Designing a minibinder against a diguanylate cyclase

The target, a diguanylate cyclase sequence from Candidatus Marinimicrobia: MDGLTGVLNHRAFKEKLFEEVYRARRYDHSLTLMMMDLDDFKKINDTHGHLYGDYMLRIVADIIKNNIRMVDIVARYGGEEFTVILANAEKEAAMGTAQRIRQKIAEYPFEQDGIRASVTVSIGMASFPEDSHDGISLIQVADDAMYKAKRAGKNRVEIYHKPNGGS

The starting binder, 74 residues long: SSDERDREIRALQDEGNRLGNSERDEAAFEEYLDLMDRIHDARKAVRESGGDEEDLRRLDEAFERAQRFLRDNQ

Co-folded model of the target and the binder:
Amino acid sequence: MDGLTGVLNHRAFKEKLFEEVYRARRYDHSLTLMMMDLDDFKKINDTHGHLYGDYMLRIVADIIKNNIRMVDIVARYGGEEFTVILANAEKEAAMGTAQRIRQKIAEYPFEQDGIRASVTVSIGMASFPEDSHDGISLIQVADDAMYKAKRAGKNRVEIYHKPNGGS
Amino acid sequence: SSDERDREIRALQDEGNRLGNSERDEAAFEEYLDLMDRIHDARKAVRESGGDEEDLRRLDEAFERAQRFLRDNQ
């Protein structure tokens, strides 16, 4: 478990992802991976200090946990990165969940010790088996979609589309 | 620096090729997981430095080379 946020840590996430991909393959189900990265989080730490950033990460983790199903999995993948595994879900059907999480983070009135701030999140999604044949590849293609979200203006959700994959 | 970035990417590409051609065992699998993390971190660093497309392409190659570790054939 991640000591700051109480969600899964990076190592536990990868183990769980391998298990969920195995299960999805065995039972011929889809799963969707969401890669999330807080927008301009370095600026928060630089402006308000590391303790404020930690406060913000705790709240973000709680928002994600409260907006996914019990069977879904949330982890802290890196310093400002979160991942969600949406069990038995296609990426198009997961859009509602991703947009709800994005909106709730964007609207949250962060305040600690009289300091008010806001943050947004960029989200990329990809699905097994449509977009990848294994769990590690799924992480990269979801990350590619998240990067497109950042380039498109941040505070948005992008779905991975295969290059030359057609309409 | 650009020289330091180039050296790092080249090292990741070389490591990816080595692991992709290696025998599967528990130690090699741990190295594979570590390499994937380092490639992810390198991609993030490149993106934060302006997103040089050639550097990103080279890191994608490093990832692809390492993925051969998961296959049966060499």
């Amino acid at each position: 478990m991640d000591g700051l946020t109480g969600v899964l840590n990076h190592r536990a996430f990868k183990e769980k992802l391998f298990e969920e991909v195995y299960r999805a393959r065995r039972y011929d189900h889809s799963l969707t991976l969401m890669m999330m990265d807080l927008d301009d989080f370095k600026k928060i730490n630089d402006t308000h200090g590391h303790l404020y950033g930690d406060y913000m990460l705790r709240i973000v983790a709680d928002i994600i946990k409260n907006n996914i199903r019990m069977v879904d999995i949330v982890a802290r993948y890196g310093g400002e990165e979160f991942t969600v595994i949406l069990a038995n879900a296609e990426k198009e059907a997961a859009m509602g969940t991703a947009q709800r999480i994005r909106q709730k983070i964007a609207e949250y009135p962060f305040e600690q010790d009289g300091i008010r701030a806001s943050v947004t999140v960029s989200i990329g999604m990809a699905s097994f088996p449509e977009d990848s044949h294994d769990g590690i590849s799924l992480i990269q293609v979801a990350d590619d979609a998240m990067y497109k979200a950042k380039r498109a203006g941040k505070n948005r959700v992008e779905i991975y589309h295969k290059p030359n994959g057609g309409s | 620096s650009s020289d330091e970035r180039d050296r790092e990417i080249r090292a990741l590409q070389d490591e990816g090729n080595r692991l992709g051609n290696s025998e599967r065992d528990e130690a090699a699998f741990e190295e594979y997981l570590d390499l994937m993390d380092r490639i992810h971190d390198a991609r993030k660093a490149v993106r934060e430095s302006g997103g040089d497309e050639e550097d990103l392409r080279r890191l994608d190659e490093a990832f692809e080379r390492a993925q051969r570790f998961l296959r049966d054939n060499q």

The target's site includes a hydrophobic area around F18 and I136, basic R11 and K14, and acidic D37, E80, E81, D143 and D144. The binder faces it with helices 2 and 3. All structures and binding effects here are inferred by computation, not observed.

Each variant is made from the running best and compared with it. Changed residues are the binder's, and the partners they touch are the target's.

1. Q: Binder D37 hydrogen-bonds to target H10 and pairs with K14, while F63 rests on S137 and Q140. Does D37->E + F63->V make the binder attach better?
A: No, it is predicted to attach less well, and the starting design stays. No reliable placement emerges. Glutamate may overreach, or valine may cover too little surface.

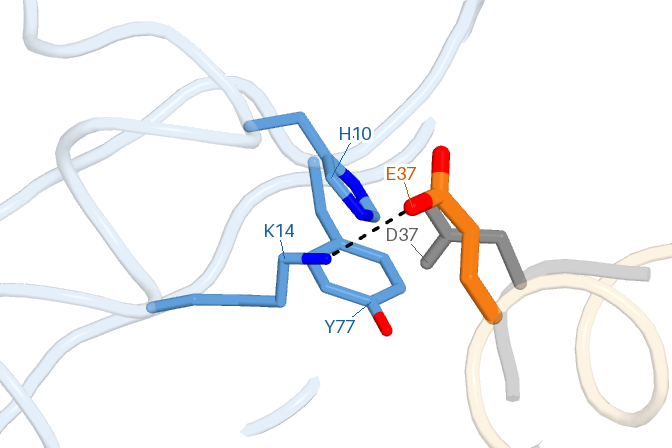
D37->E beside target H10, K14 and Y77, with the old side chain gray, the new orange and target residues blue. Dashes in these pictures mark polar contacts in a single prediction; the text follows the consensus of the predictions, so the two can differ.

2. Q: R24 has no lasting partner, G51 grazes target Y147, and Q67 hydrogen-bonds to S137. Would you expect R24->F + G51->D + Q67->H to destabilise the complex?
A: No, it is predicted to be far more stable and becomes the running best. D51 lies against Y147, hydrogen-bonds to it and forms a salt bridge with R151. H67 hydrogen-bonds to D134 and leans on I136, which binder L70 now also reaches. F24 finds no steady partner. The contacts at both ends of the site plausibly help, though no change is tested alone.

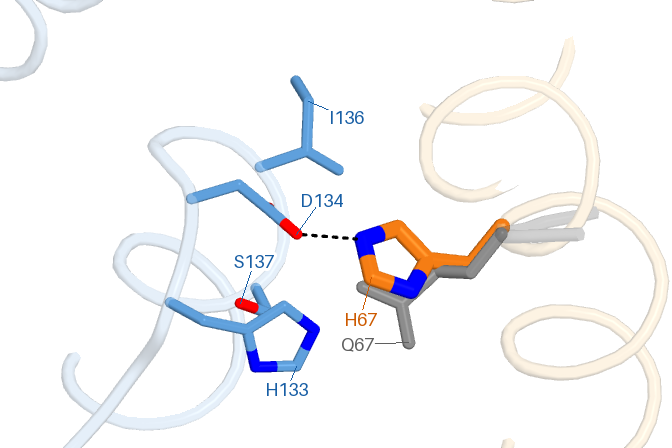
Q67->H near target D134, I136 and S137.

3. Q: F29 sits on target F18, Y32 on I136, and H67 on D134 and I136. Does F29->L + Y32->F + H67->L make the binder stick better?
A: No, predicted binding is much worse. F32 still meets I136, but L29 only brushes F18, and L67 only brushes D134 and S137. Leucine cannot make histidine's hydrogen bond and may fit less snugly than either ring.

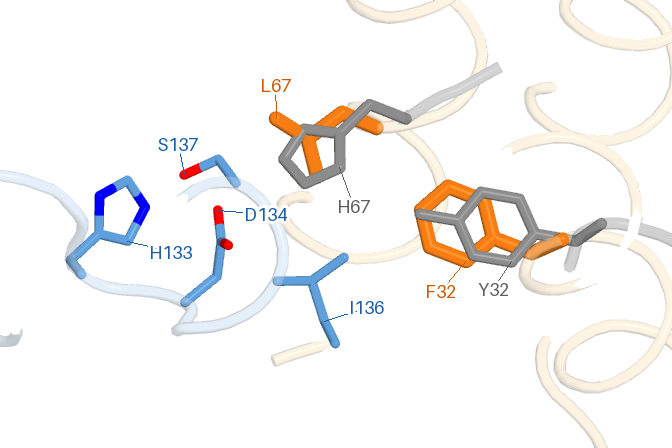
H67->L and Y32->F near target D134 and I136.

4. Q: E30 forms a salt bridge with target R11, while R47 bridges to D143 and D144 and lies along Y147. Does E30->W + R47->M improve attachment?
A: No, predicted attachment is far poorer, with no dependable pose. Both replacements are neutral, so lost charge pairing is a likely cause.

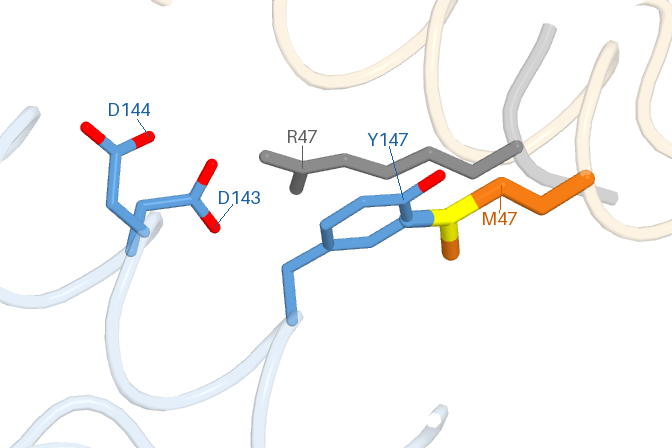
R47->M beside target D143, D144 and Y147.

5. Q: Binder D37 engages target H10 and K14, and L70 covers D134 and I136. Would D37->S + L70->R destabilise the complex?
A: Yes, severely in the prediction, and the binder's position is uncertain. Serine offers K14 no charge, and arginine may suit the nonpolar I136 poorly.

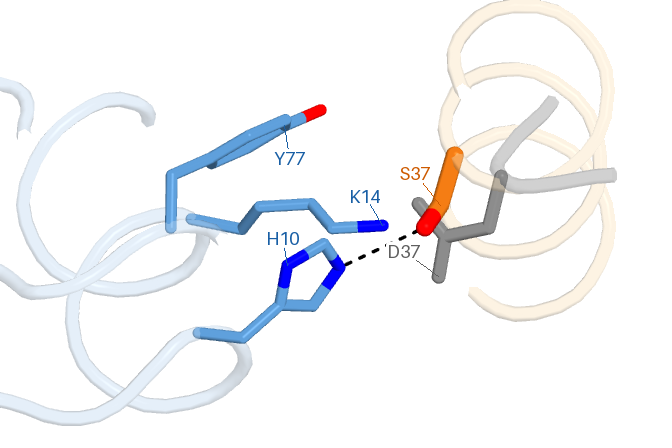
D37->S near target H10 and K14.

6. Q: E30 pairs with target R11, F63 now rests on I136 and Q140, and H67 bonds to D134. Does E30->Y + F63->K + H67->E strengthen binding?
A: No, it is predicted to weaken greatly, without a trustworthy pose. A salt bridge is forfeited, charges replace the rings near I136, and E67 could repel D134.

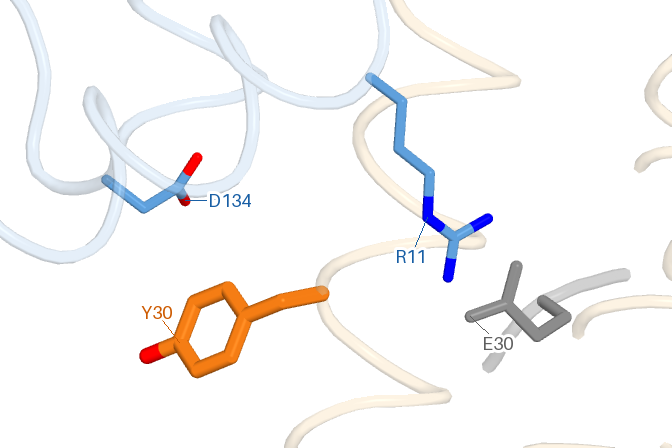
E30->Y laid onto the earlier design's pose, with target R11 and D134.

7. Q: H40 touches target Y77 and hydrogen-bonds to E81, R47 pairs with D143 and D144, and H67 bonds to D134. Is attachment better after H40->Y + R47->I + H67->K?
A: No, the model finds it far worse and settles on no placement. Tyrosine may crowd histidine's space, and isoleucine cannot pair with acids.

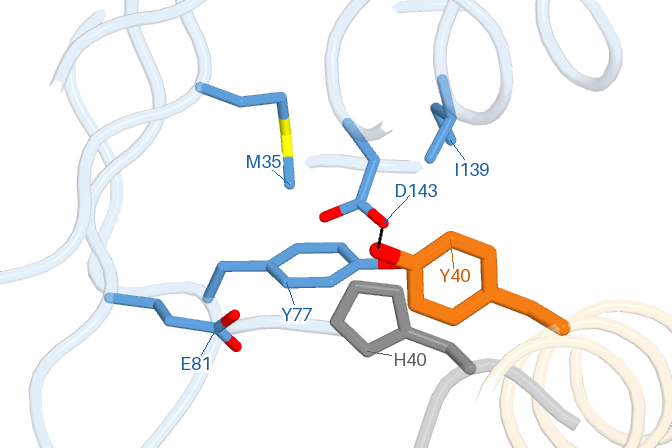
H40->Y near target Y77, E81 and D143.

8. Q: Binder E30, D37 and H40 engage target R11, K14 and E81 respectively. Would you expect E30->D + D37->Q + H40->N to destabilise the complex?
A: Yes, a large loss is predicted, with no clear docking position. These changes look mild, but they shorten one acid, neutralise another and remove a ring, so reach and charge may both matter.

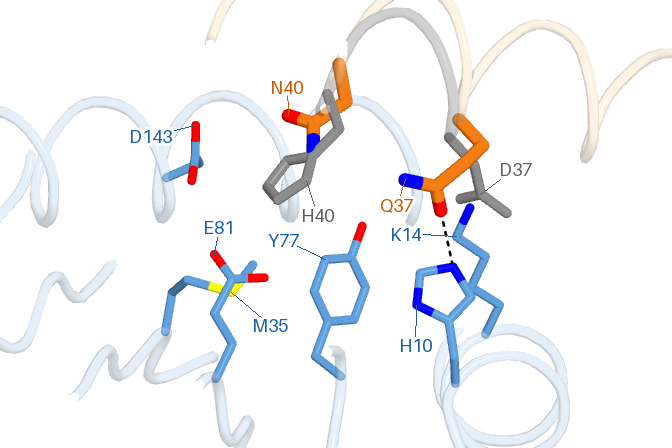
D37->Q and H40->N near target H10, K14, Y77 and E81.

9. Q: F63 and H67 both lean on target I136, and also meet Q140 and D134 respectively. Does F63->R + H67->A make the binder stick better?
A: No, computed binding is much worse and the pose is unresolved. Losing both rings probably strips cover from I136, and alanine has no side-chain hydrogen bond to offer D134.

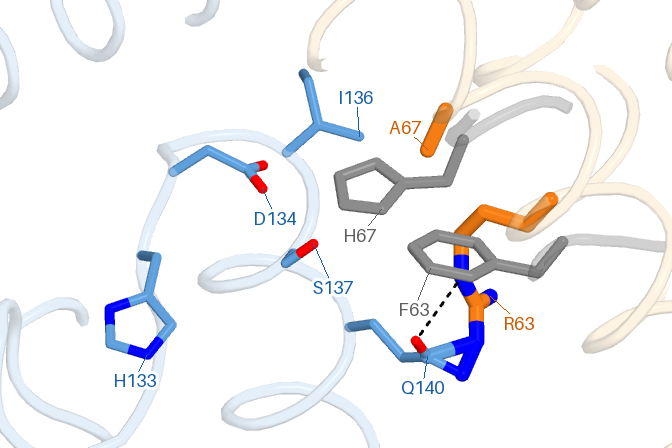
F63->R and H67->A near target D134, I136 and Q140.

10. Q: F29 contacts target F18, H40 meets Y77 and E81, and K44 pairs with target D37 and E80. Does F29->Y + H40->R + K44->R improve attachment?
A: No, it is predicted to attach less well. Y29 keeps F18, R40 keeps Y77 and bridges to E81 and D143, and R44 adds E81 to lysine's partners. Binder L70 slips off D134. The contacts do not readily explain the decline, and extra salt bridges evidently guarantee nothing.

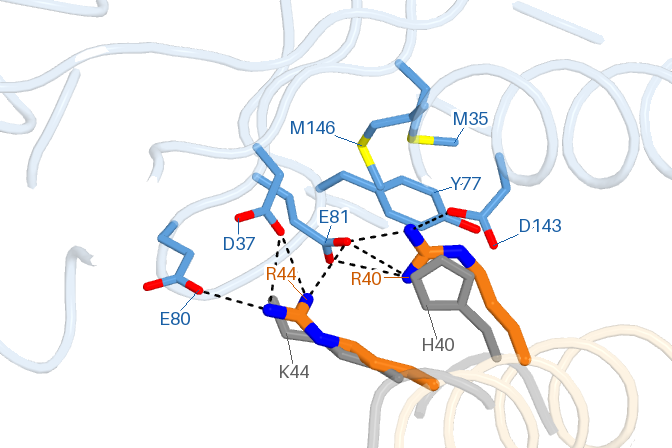
H40->R and K44->R near target D37, E80, E81 and D143.

11. Q: R47 pairs with target D143 and D144, while F63 and H67 flank I136. Would R47->N + F63->V + H67->K destabilise the complex?
A: Yes, it is predicted to be far less stable, with no credible placement. Asparagine lacks arginine's length and charge, and the missing rings may compound the loss.

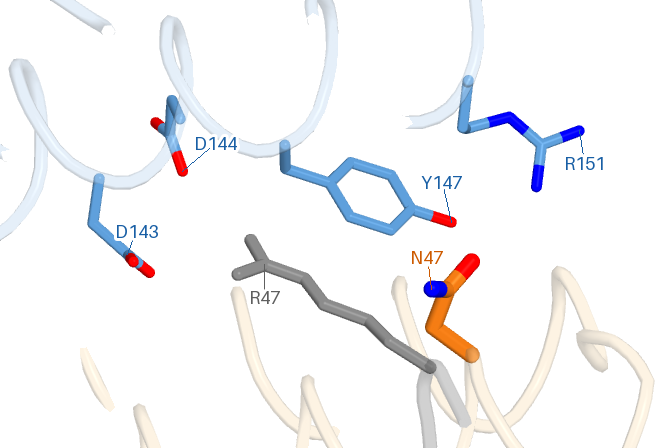
R47->N beside target D143, D144 and Y147.

12. Q: F29 and L33 nestle against target F18, and R47 meets D143, D144 and Y147. Does F29->V + L33->N + R47->K help binding?
A: No, predicted binding falls sharply and the pose is in doubt. Small valine and polar asparagine probably leave F18 exposed. Lysine keeps the charge, but its own effect cannot be separated.

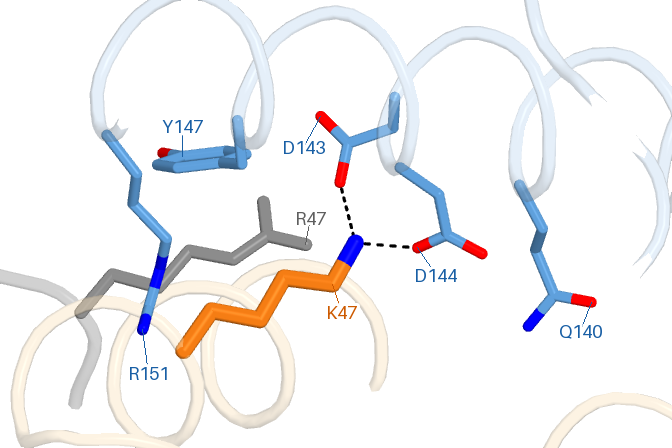
R47->K beside target D143, D144 and Y147.

13. Q: R47 pairs with target D143 and D144, E48 sits near the like-charged E80, and R71 has no regular partner. Does R47->E + E48->M + R71->Q improve attachment?
A: No, the prediction is far worse, with no firm pose. An acid facing D143 and D144 probably outweighs any relief near E80.

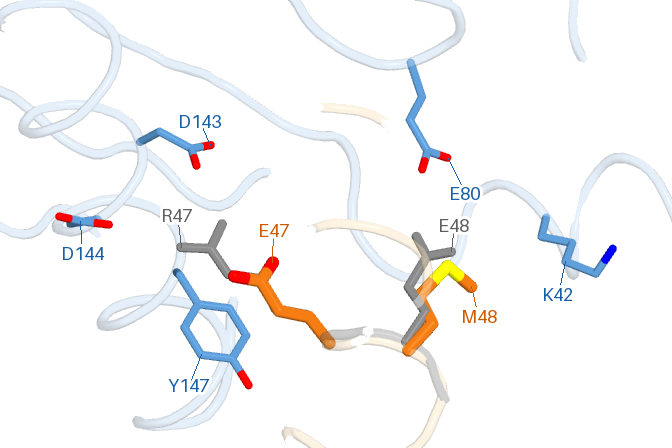
R47->E and E48->M laid onto the earlier design's pose, near target E80, D143 and D144.

14. Q: Binder D37 pairs with target K14, R47 with D143 and D144, and H67 bonds to D134. Would D37->Q + R47->I + H67->R destabilise the complex?
A: Yes, a steep loss is predicted, and no convincing arrangement appears. Arginine could in principle pair with D134, but neutralising positions 37 and 47 likely costs the central salt bridges.

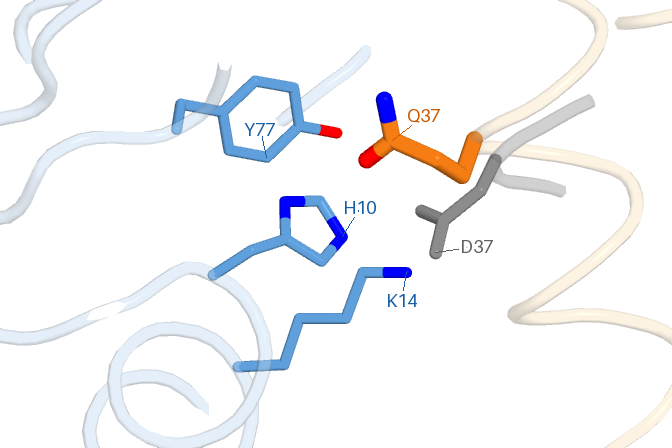
D37->Q near target H10 and K14.

15. Q: L70 lies against target D134 and I136, while R71 makes no lasting contact. Does L70->N + R71->A make the binder stick better?
A: No, modelled binding is worse. N70 hydrogen-bonds to D134, but both it and binder H67 lose I136. Although L33 gains that contact, nonpolar cover from helix 3 may be worth more than the new bond.

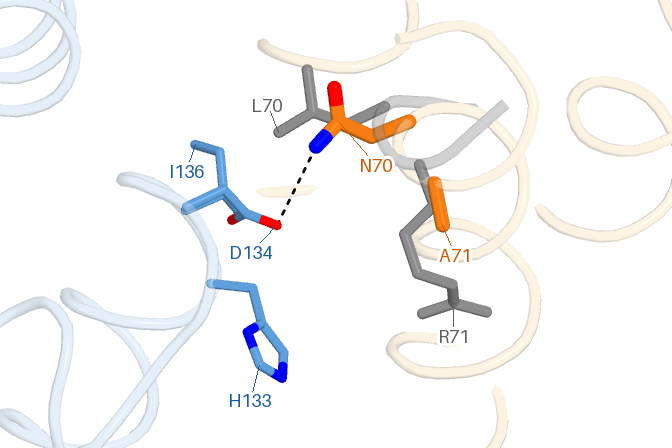
L70->N and R71->A near target D134 and I136.

16. Q: E30 pairs with target R11, and Y32 rests on I136. Is attachment better after E30->L + Y32->W?
A: No, it is predicted to be far poorer. L30 lies against K14 and E15 instead, and W32 keeps I136. Binder F24 and F29 reach I136 and E26 meets F18, while L33 leaves F18 and D51 loses its packing on Y147 and its bridge to R151. This suggests a shifted binder, perhaps through the lost charge or tryptophan's bulk.

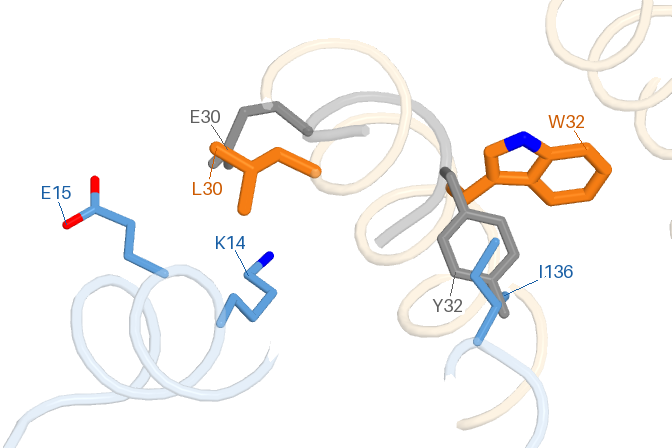
E30->L and Y32->W near target K14, E15 and I136, with the old binder laid onto the new pose.

17. Q: D3 and L19 in helix 1 have no steady partners, and D60 now only grazes target Q140. Would D3->E + L19->I + D60->N destabilise the complex?
A: No, it is predicted to be more stable and becomes the running best. E3 and I19 stay clear, and N60 still grazes Q140, so contacts do not explain the gain.

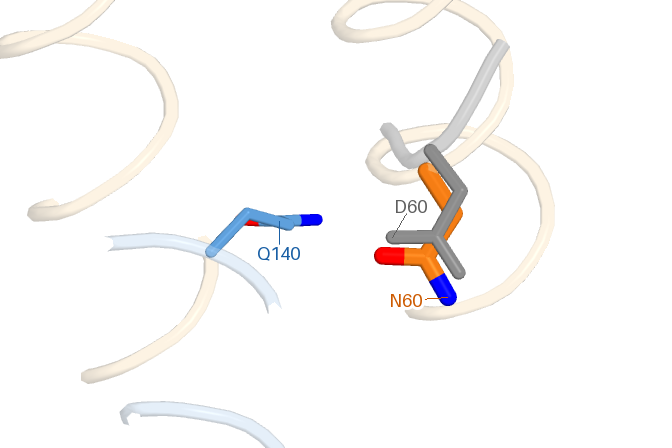
D60->N near target Q140.

18. Q: Neither S22, in a loop, nor A66, in helix 3, regularly touches the target. Does S22->A + A66->G make the binder stick better?
A: Yes, predicted binding improves, and this becomes the running best. Neither new residue gains a steady contact, so any effect is presumably indirect.

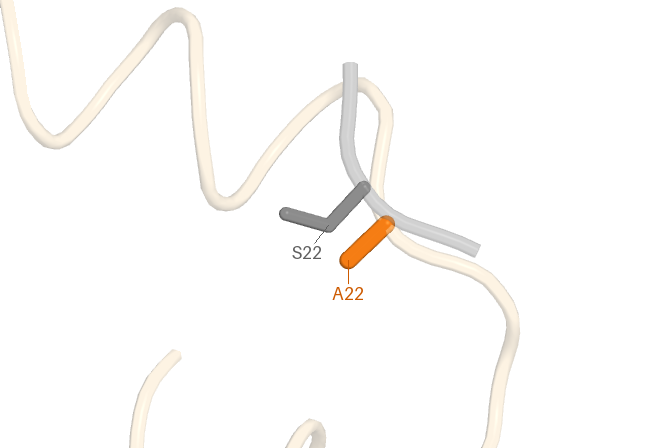
S22->A, with no target residue close enough to draw.

The best design overall is variant 18, which carries the changes of variants 2, 17 and 18. It is predicted to bind far better than the start, with a confidently modelled interface.

Its sequence: SSEERDREIRALQDEGNRIGNAEFDEAAFEEYLDLMDRIHDARKAVRESGDDEEDLRRLNEAFERGHRFLRDNQ

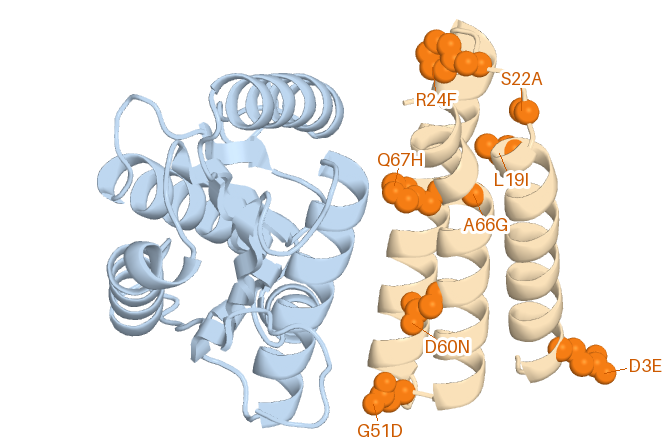
The final complex, with the target pale blue, the binder pale orange and side chains that differ from the start as orange spheres.

What does this target want? The predictions favor nonpolar cover: binder F29 and L33 on target F18, and Y32, M36, F63, H67 and L70 around I136. They also favor matched charges along helix 2: E30 for target R11, binder D37 for H10 and K14, K44 for target D37 and E80, and R43 and R47 for D143 and D144. Histidine suits positions 40 and 67, combining a compact ring with a hydrogen bond to target E81 and D134 respectively. Aspartate at 51 engages Y147, although its bridge to R151 is absent from the final model.

The predictions disfavor neutralising or reversing those charges, shrinking the hydrophobic side chains, and trading cover on I136 for polar contacts. Because changes always come in groups, these preferences are inferences from combinations, not verdicts on single residues.